The starting design is a 119-residue nanobody (VHH) against the bacterial mRNA interferase RelE/StbE, and it sits with all three CDRs on a strand and the neighbouring helices of the target. Structures and outcomes here are computed, with each effect on binding predicted from a modelled interface and none measured.

Target sequence: MAERKRLDFSISFRRAYQQLPAEIQAKVDKQLRLFKNNPGHPSLKIHPIRGTDGIWEAYVDIHYRFTFEIHKDWYLFRMVGTHDILKKEARR

Starting nanobody: QVQLVETGGGLVQPGGSLRLSCAASGFTFRLHNMGWARQVPGKGLEWVSRIYAYGETSYQDSVKGRFTISRDNAKSTVYLQMNSLKPEDTAVYYCAKLAGQGSDEPDLWGQGTQVTVSS

The predicted pose of the binder on its target:
């Protein structure tokens, strides 16, 4: 059975998630379940963020995204929010 | 206001079963990794089991196949089902909230619940 990387969450992600509308939280939960089962799932639309060192972005819906890092044995989910908020990832 | 409260401990005969519960409050339970540790008489604190936010689990070798950790996000509760209990499982069992961000170290402990396995 192939080993799956565990999911873990930054303080920023947890804080931002808590502030999301319940409808958006449900969409984020759905996308994270898809991510856990298959990071290659087409609805995730995963791509690297230009100008960063190993930060990736995934789709939640037309307005919302989340960002993550890939580690050997785990993923760190860094931030969730609207696309404009995620511009800050590129400047870090 | 951040709190972990364990229940379900008690006295049980060898071969018996107990189910421990850990009710959590004051934090985003859904996104936190959790665990159970135990303080065995005459030994230090040792990890028993961990459960991660999206369901991955791990167990110490001596309990694997006998103990099952689970979580219920709707109730903000972690469980430890303990089957085929042995006298060596006698301990105070502590629920823990793990720090996350790649760390399996605790940042909050419950008060503990006593489990005693004896004839």
């Amino acid at each position: 059975m192939a080993e799956r990387k565990r999911l873990d969450f930054s303080i920023s992600f947890r804080r931002a998630y808590q502030q999301l509308p319940a409808e958006i939280q449900a969409k984020v939960d759905k996308q994270l379940r898809l991510f856990k089962n298959n990071p290659g799932h087409p609805s995730l639309k995963i791509h690297p963020i230009r100008g960063t060192d190993g930060i990736w972005e995934a789709y939640v819906d037309i307005h919302y995204r989340f960002t993550f890092e890939i580690h050997k044995d785990w993923y760190l989910f860094r931030m969730v929010g609207t696309h404009d908020i995620l511009k800050k990832e590129a400047r870090r | 206001q951040v709190q972990l409260v364990e229940t379900g401990g008690g006295l049980v005969q060898p071969g018996g079963s107990l189910r421990l519960s850990c009710a959590a409050s004051g934090f985003t339970f859904r996104l936190h990794n959790m665990g159970w540790a135990r303080q065995v008489p005459g030994k230090g604190l040792e990890w028993v089991s961990r459960i991660y936010a999206y369901g991955e689990t791990s167990y110490q070798d001596s309990v694997k196949g006998r103990f099952t950790i689970s979580r219920d996000n709707a109730k903000s509760t972690v469980y430890l089902q303990m089957n085929s209990l042995k006298p060596e499982d006698t301990a105070v069992y502590y629920c823990a909230k793990l720090a996350g961000q790649g760390s399996d170290e605790p940042d909050l402990w419950g008060q503990g619940t006593q489990v005693t396995v004896s004839s």

Numbering runs sequentially along each chain, not by an antibody scheme. In CDR1, L31 nestles against target F9, F13, R14 and Y17, while T28, H32 and N33 hydrogen-bond to target Q18, R14 and D8, respectively. CDR2 covers target R6, L7 and F9 and reaches the helix carrying target K36. In CDR3, the backbones of Q101 and G102 hydrogen-bond to target D8, and D104 forms a salt bridge with target R6.

Step 1 is N33E/Y52D, which underperforms the start by a wide margin in silico. Originally N33 hydrogen-bonds to target D8 and Y52 rests against target R6, but the variant cannot be placed reliably on the target. A carboxylate next to target D8 could be repelled, and losing the aromatic ring could also hurt. The pair does not separate these effects, and both mutations are dropped.

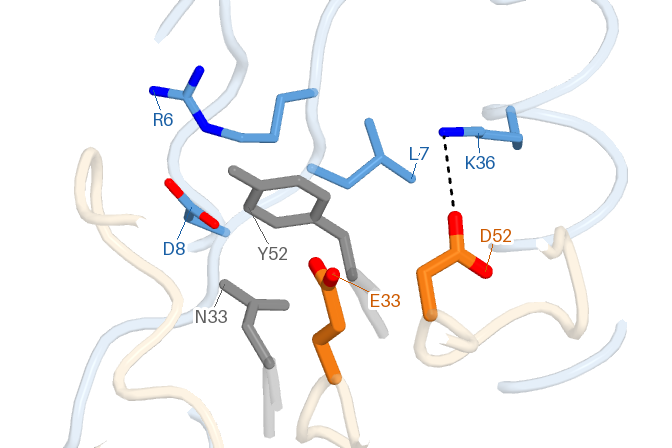
N33E/Y52D near target R6, L7, D8 and K36, with old side chains in gray, new ones in orange and target residues in blue. In every panel, a dashed line is a polar contact in that particular model; the description keeps to bonds found in a majority of the models.

Step 2, E56D, outperforms the start in silico. The glutamate lies against target R6, and the shorter aspartate keeps that contact while adding a salt bridge to target K36. The charge is unchanged, so the gain probably comes from where it is held, and it comes despite the loss of T28's bond to target Q18 and D104's bridge to target R6. E56D is carried forward.

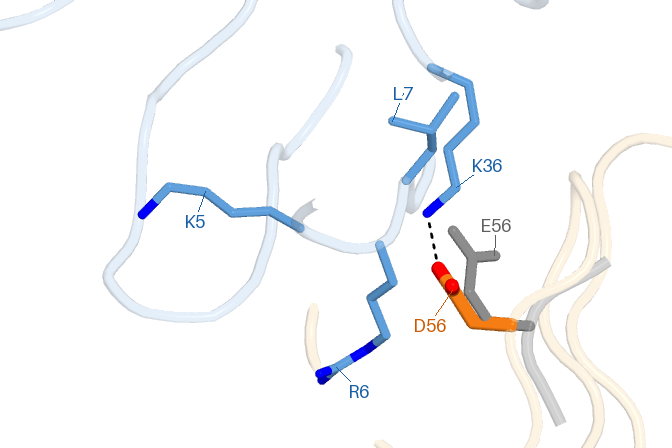
E56D with target K5, R6, L7 and K36.

Step 3 adds H32T, and the result outperforms the best design so far. Histidine leans on target R14 and hydrogen-bonds to it, whereas threonine only grazes it. Nearby, however, T28 gains a hydrogen bond to the backbone of target R14 and recovers its bond to target Q18. The smaller side chain may let CDR1 settle better against this helix. The design now carries H32T/E56D.

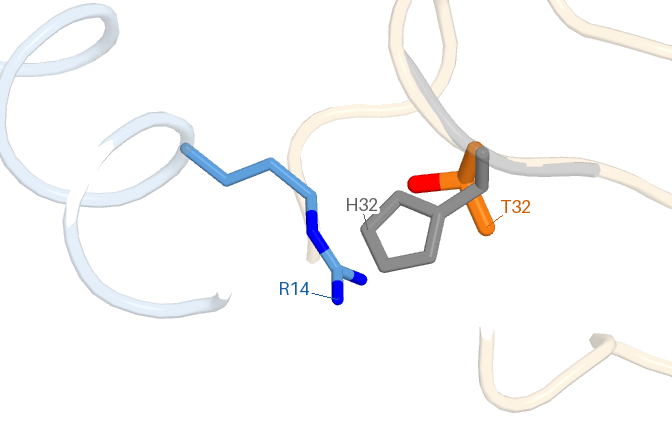
H32T beside target R14.

In step 4, G102E underperforms heavily in silico. The backbone bond to target D8 survives, and the glutamate reaches target H71 and W74, hydrogen-bonding to the histidine. Elsewhere, hydrogen bonds disappear between N33 and target D8, the A99 backbone and target R14, and Q101 and the backbone of target I11. Making room for the side chain seems to cost more than its contacts repay, and glycine stays.

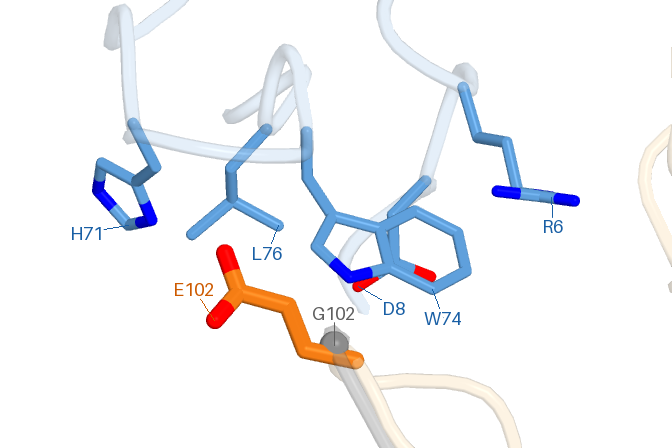
G102E among target R6, D8, H71, W74 and L76.

Step 5 tries T28I, which falls far short of the best design so far. Threonine touches target Y17 and hydrogen-bonds to target Q18 and the backbone of target R14. Isoleucine still contacts target Y17 and Q18, but it has no hydroxyl and those bonds vanish. Both side chains are beta-branched, which suggests that the polar group is what counts. T28 is retained.

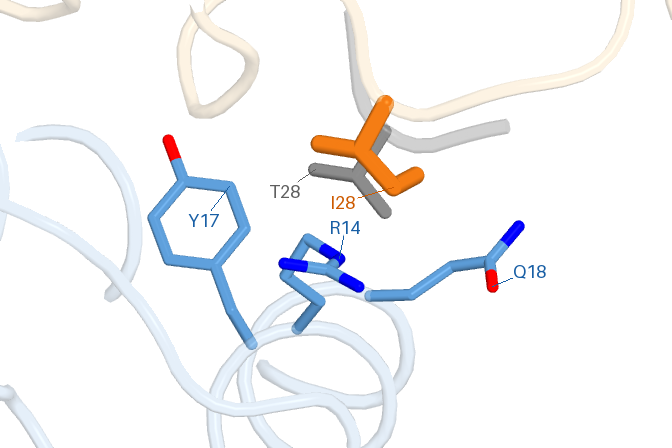
T28I against target R14, Y17 and Q18.

With R30K/Y54D, step 6 performs about level with the best design so far. By this stage R30 lies against target Y17 and forms a salt bridge with target D29, and lysine does both too. Y54 spreads over target L7, F9, L32, R33 and K36. Aspartate gives up much of that surface but hydrogen-bonds to the backbone of target L7 and pairs with target K36, while T28 loses part of its hold on its helix. Gains and losses may cancel, and the pair is not adopted.

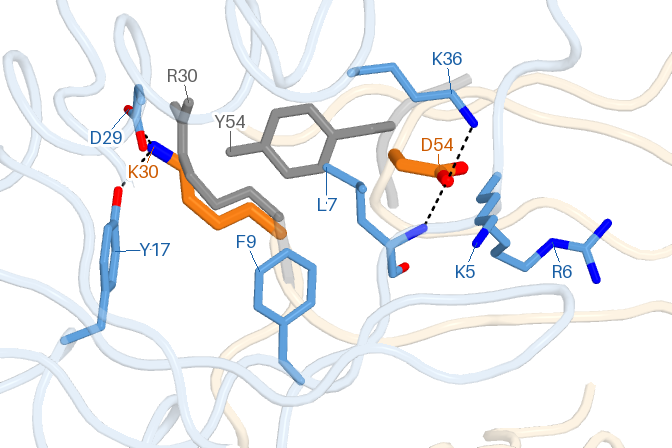
R30K/Y54D with target K5, R6, L7, F9, Y17, D29 and K36.

Step 7, Y54K, underperforms severely in silico. The tyrosine's broad contact gives way to a complex too uncertain to interpret. A plausible reason is that lysine brings positive charge to a patch already flanked by target R6, R33 and K36. The mutation is discarded.

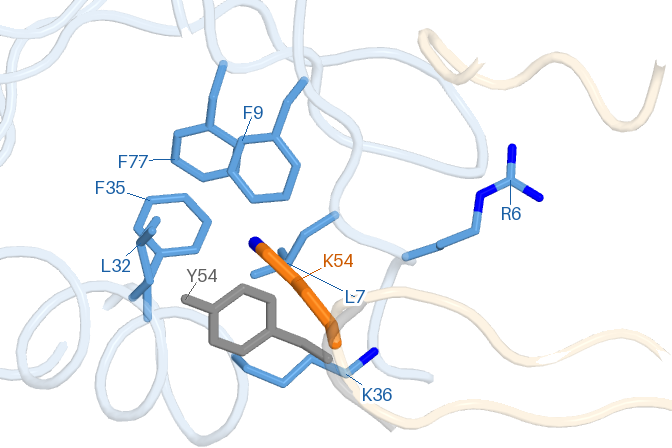
Y54K laid onto the earlier design's pose, with target R6, L7, F9, L32, F35, K36 and F77.

T28E, in step 8, underperforms the best design so far. Glutamate keeps the contact with target Y17 but reproduces none of threonine's hydrogen bonding to the helix. Taken with T28I, this suggests that polarity alone is not enough and that the site suits a short side chain with a hydroxyl.

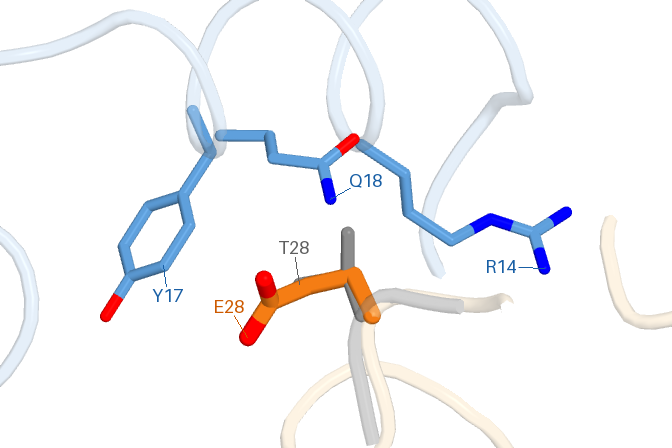
T28E next to target R14, Y17 and Q18.

Step 9 makes Y52E, and it underperforms in silico. The residue trades its contact with target R6 for a salt bridge to target K36, while Y54 loses touch with that lysine and T28 loses its bond to the backbone of target R14. An aromatic ring offers a broad face to an arginine, and the new charge pair apparently does not make up for it. Y52 remains.

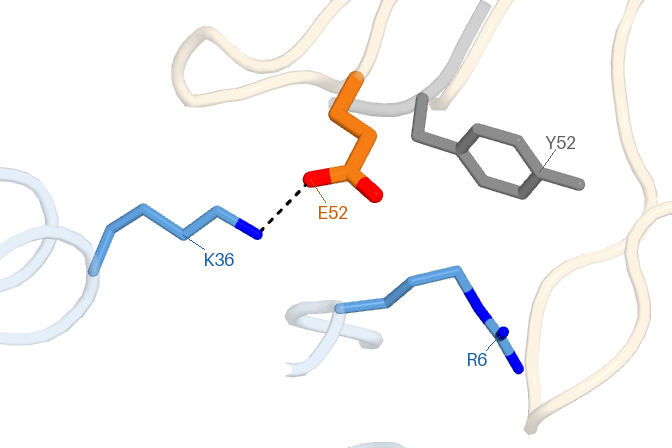
Y52E with target R6 and K36.

Step 10 combines R30M/G102Y and underperforms by a large margin. Methionine stays against target Y17 but cannot form arginine's salt bridge with target D29. The new tyrosine hydrogen-bonds to target E69 and lies across target H71, W74 and L76, yet the backbone bond that glycine made to target D8 is gone. Either loss could be responsible, and neither mutation is kept.

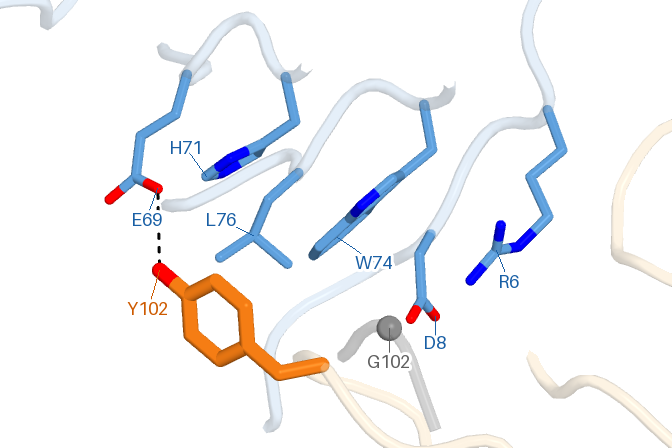
G102Y among target R6, D8, E69, H71, W74 and L76.

In step 11, G100K strongly underperforms the best design so far. Glycine and lysine both make only glancing contact with target D8, so the position's own contacts do not explain the result. Its neighbours change, though: the A99 and Q101 backbones lose their bonds to target R14 and D8, respectively. Glycine may allow a loop shape that lysine disturbs, and it stays.

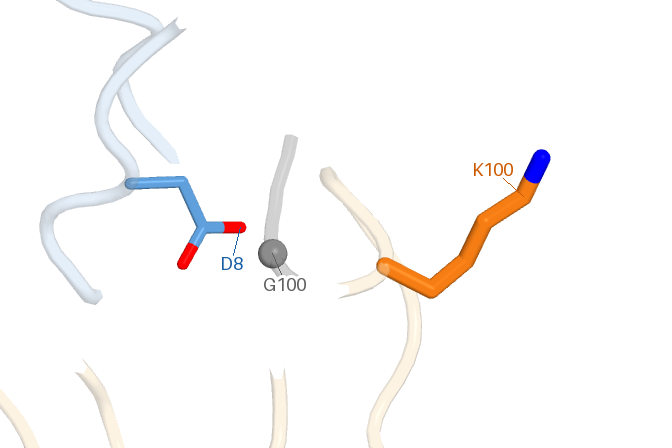
G100K beside target D8.

Step 12 is Y52Q, which underperforms sharply in silico. Glutamine touches target R6 as tyrosine does, but T28 and A99 lose hydrogen bonds to target R14, and Q101 loses its bond to the backbone of target I11. Every replacement tried here fits the idea that the ring helps seat the whole nanobody, which merely touching the arginine does not achieve.

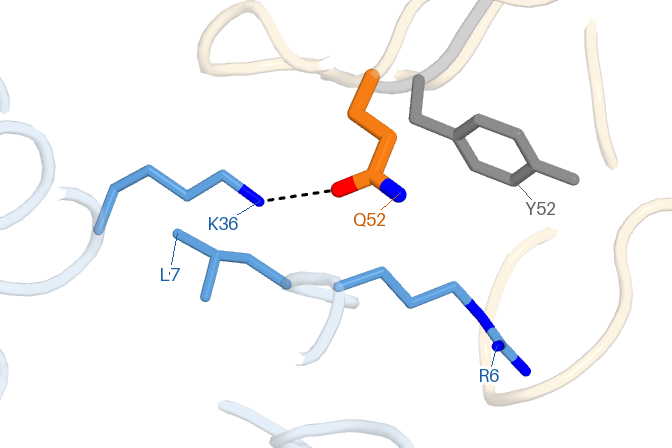
Y52Q near target R6, L7 and K36.

For step 13 the mutation is G102S, and it greatly underperforms the best design so far. Serine preserves the backbone bond to target D8 and adds contact with target W74. As with G102E, though, A99's bond to target R14 and Q101's bond to target I11 drop out. Even a small side chain appears to shift the loop.

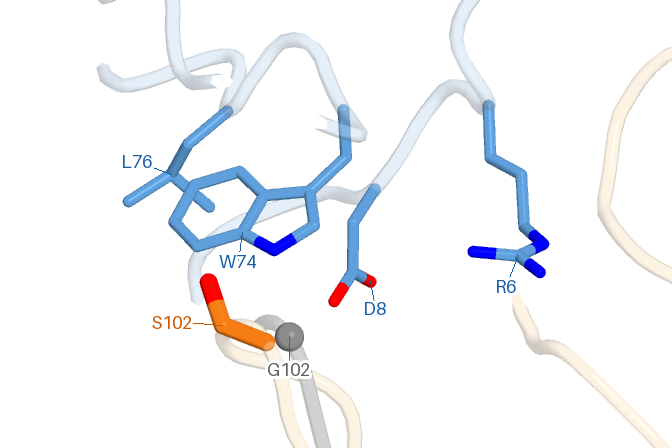
G102S with target R6, D8, W74 and L76.

Step 14, D56L, underperforms in silico. Leucine rests against target R6, but the salt bridge to target K36 is lost, along with hydrogen bonds from CDR1 and CDR3. The original glutamate also touches target R6 without that bridge, so both comparisons point to the value of a well-placed carboxylate. The best design so far is still H32T/E56D.

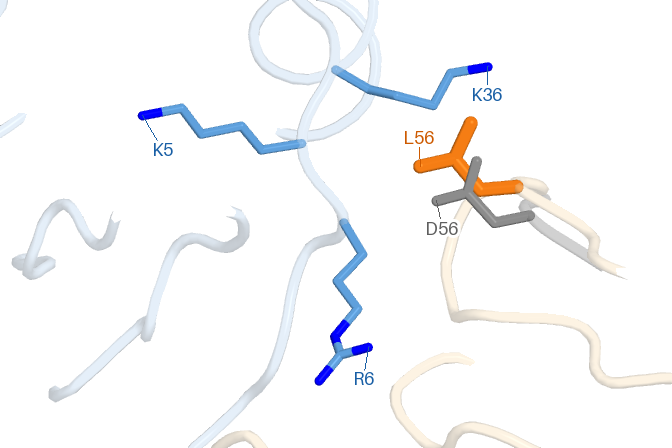
D56L near target K5, R6 and K36.

Step 15 brings Y54D/A99R, which outperforms the best design so far in silico. As in step 6, D54 exchanges tyrosine's broad coverage for a hydrogen bond to the backbone of target L7 and a salt bridge with target K36. D56 now pairs with target R6 as well, so the acidic CDR2 complements this basic patch. R99 simply keeps alanine's backbone bond to target R14. The visible gains are in CDR2, but Y54D only breaks even alongside R30K and neither of this step's mutations is tested alone, so the credit belongs to the pair. Both are carried forward.

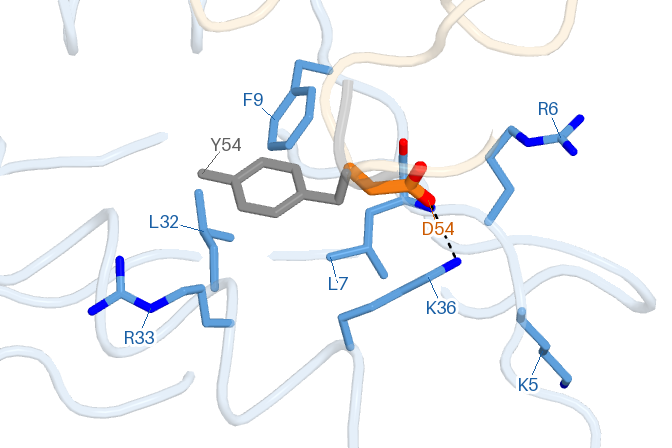
Y54D with target K5, R6, L7, F9, L32, R33 and K36.

On that background, step 16 tests G102A, which underperforms. The backbone still bonds to target D8 and the added methyl group meets target W74, but N33 loses its own bond to target D8. Every side chain tried at 102 reaches that tryptophan while some existing hydrogen bond breaks, which suggests there is little room to spare. Glycine is kept.

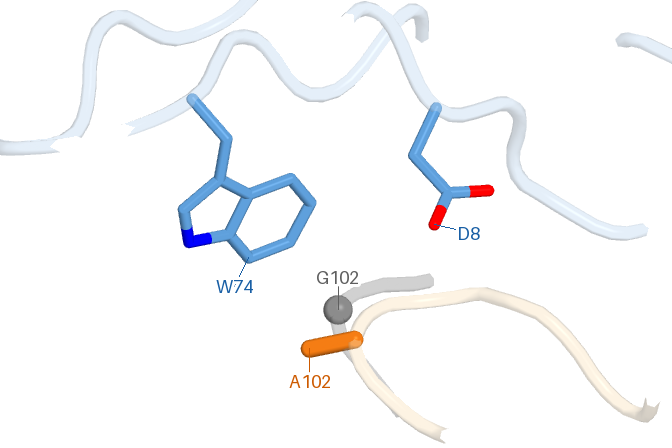
G102A beside target D8 and W74.

Step 17, Q101G, roughly ties with the best design so far in silico. Glutamine touches target S10 and L76 and hydrogen-bonds to the backbone of target I11. Glycine gives those up, keeps the backbone bond to target D8 and adds a main-chain hydrogen bond with the backbone of target F9. That may offset the missing side chain, but with no clear gain Q101 stays.

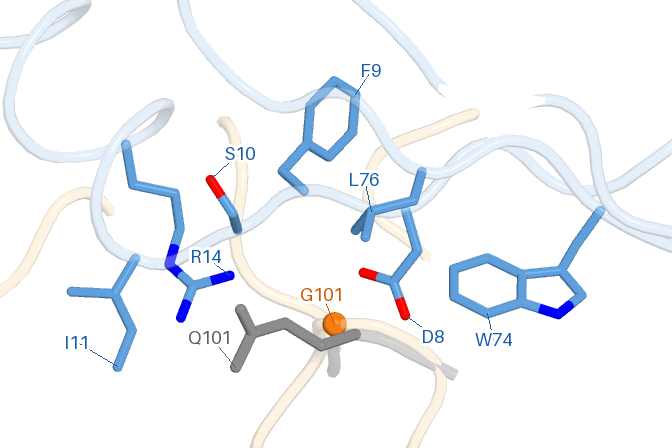
Q101G among target D8, F9, S10, I11, R14, W74 and L76.

The best design overall is H32T/Y54D/E56D/A99R, from step 15. It far outperforms the start in silico, and its interface is predicted with confidence.

Final nanobody: QVQLVETGGGLVQPGGSLRLSCAASGFTFRLTNMGWARQVPGKGLEWVSRIYADGDTSYQDSVKGRFTISRDNAKSTVYLQMNSLKPEDTAVYYCAKLRGQGSDEPDLWGQGTQVTVSS

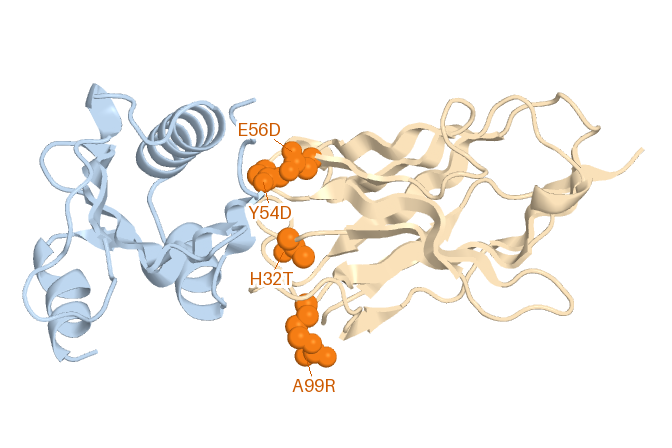
The whole final complex, with the target in pale blue, the binder in pale orange and the side chains that differ from the start as orange spheres.

Against this target, the predictions favor a CDR1 with a short hydroxyl side chain at 28 for target Q18 and the R14 backbone, and threonine over histidine at 32. Position 30 appears to suit a positive charge facing target D29, and N33 offers a neutral amide to target D8, though both are only changed in pairs. L31 and A53 supply nonpolar contact around target F9 and are never varied.

In CDR2, they favor tyrosine at 52 against target R6 and aspartate at 56 for the basic patch of target R6 and K36, joined by aspartate at 54 when R99 accompanies it. Placement matters as much as charge, since an acid at 52 underperforms. CDR3 works largely through backbone bonds to target D8 and R14 and does best with glycine at 100 and 102, while 101 accepts glutamine or glycine. The changes to avoid, by these predictions, are lysine at 54 or 100, any side chain at 102, and removal of the hydroxyl at 28, the ring at 52 or the carboxylate at 56.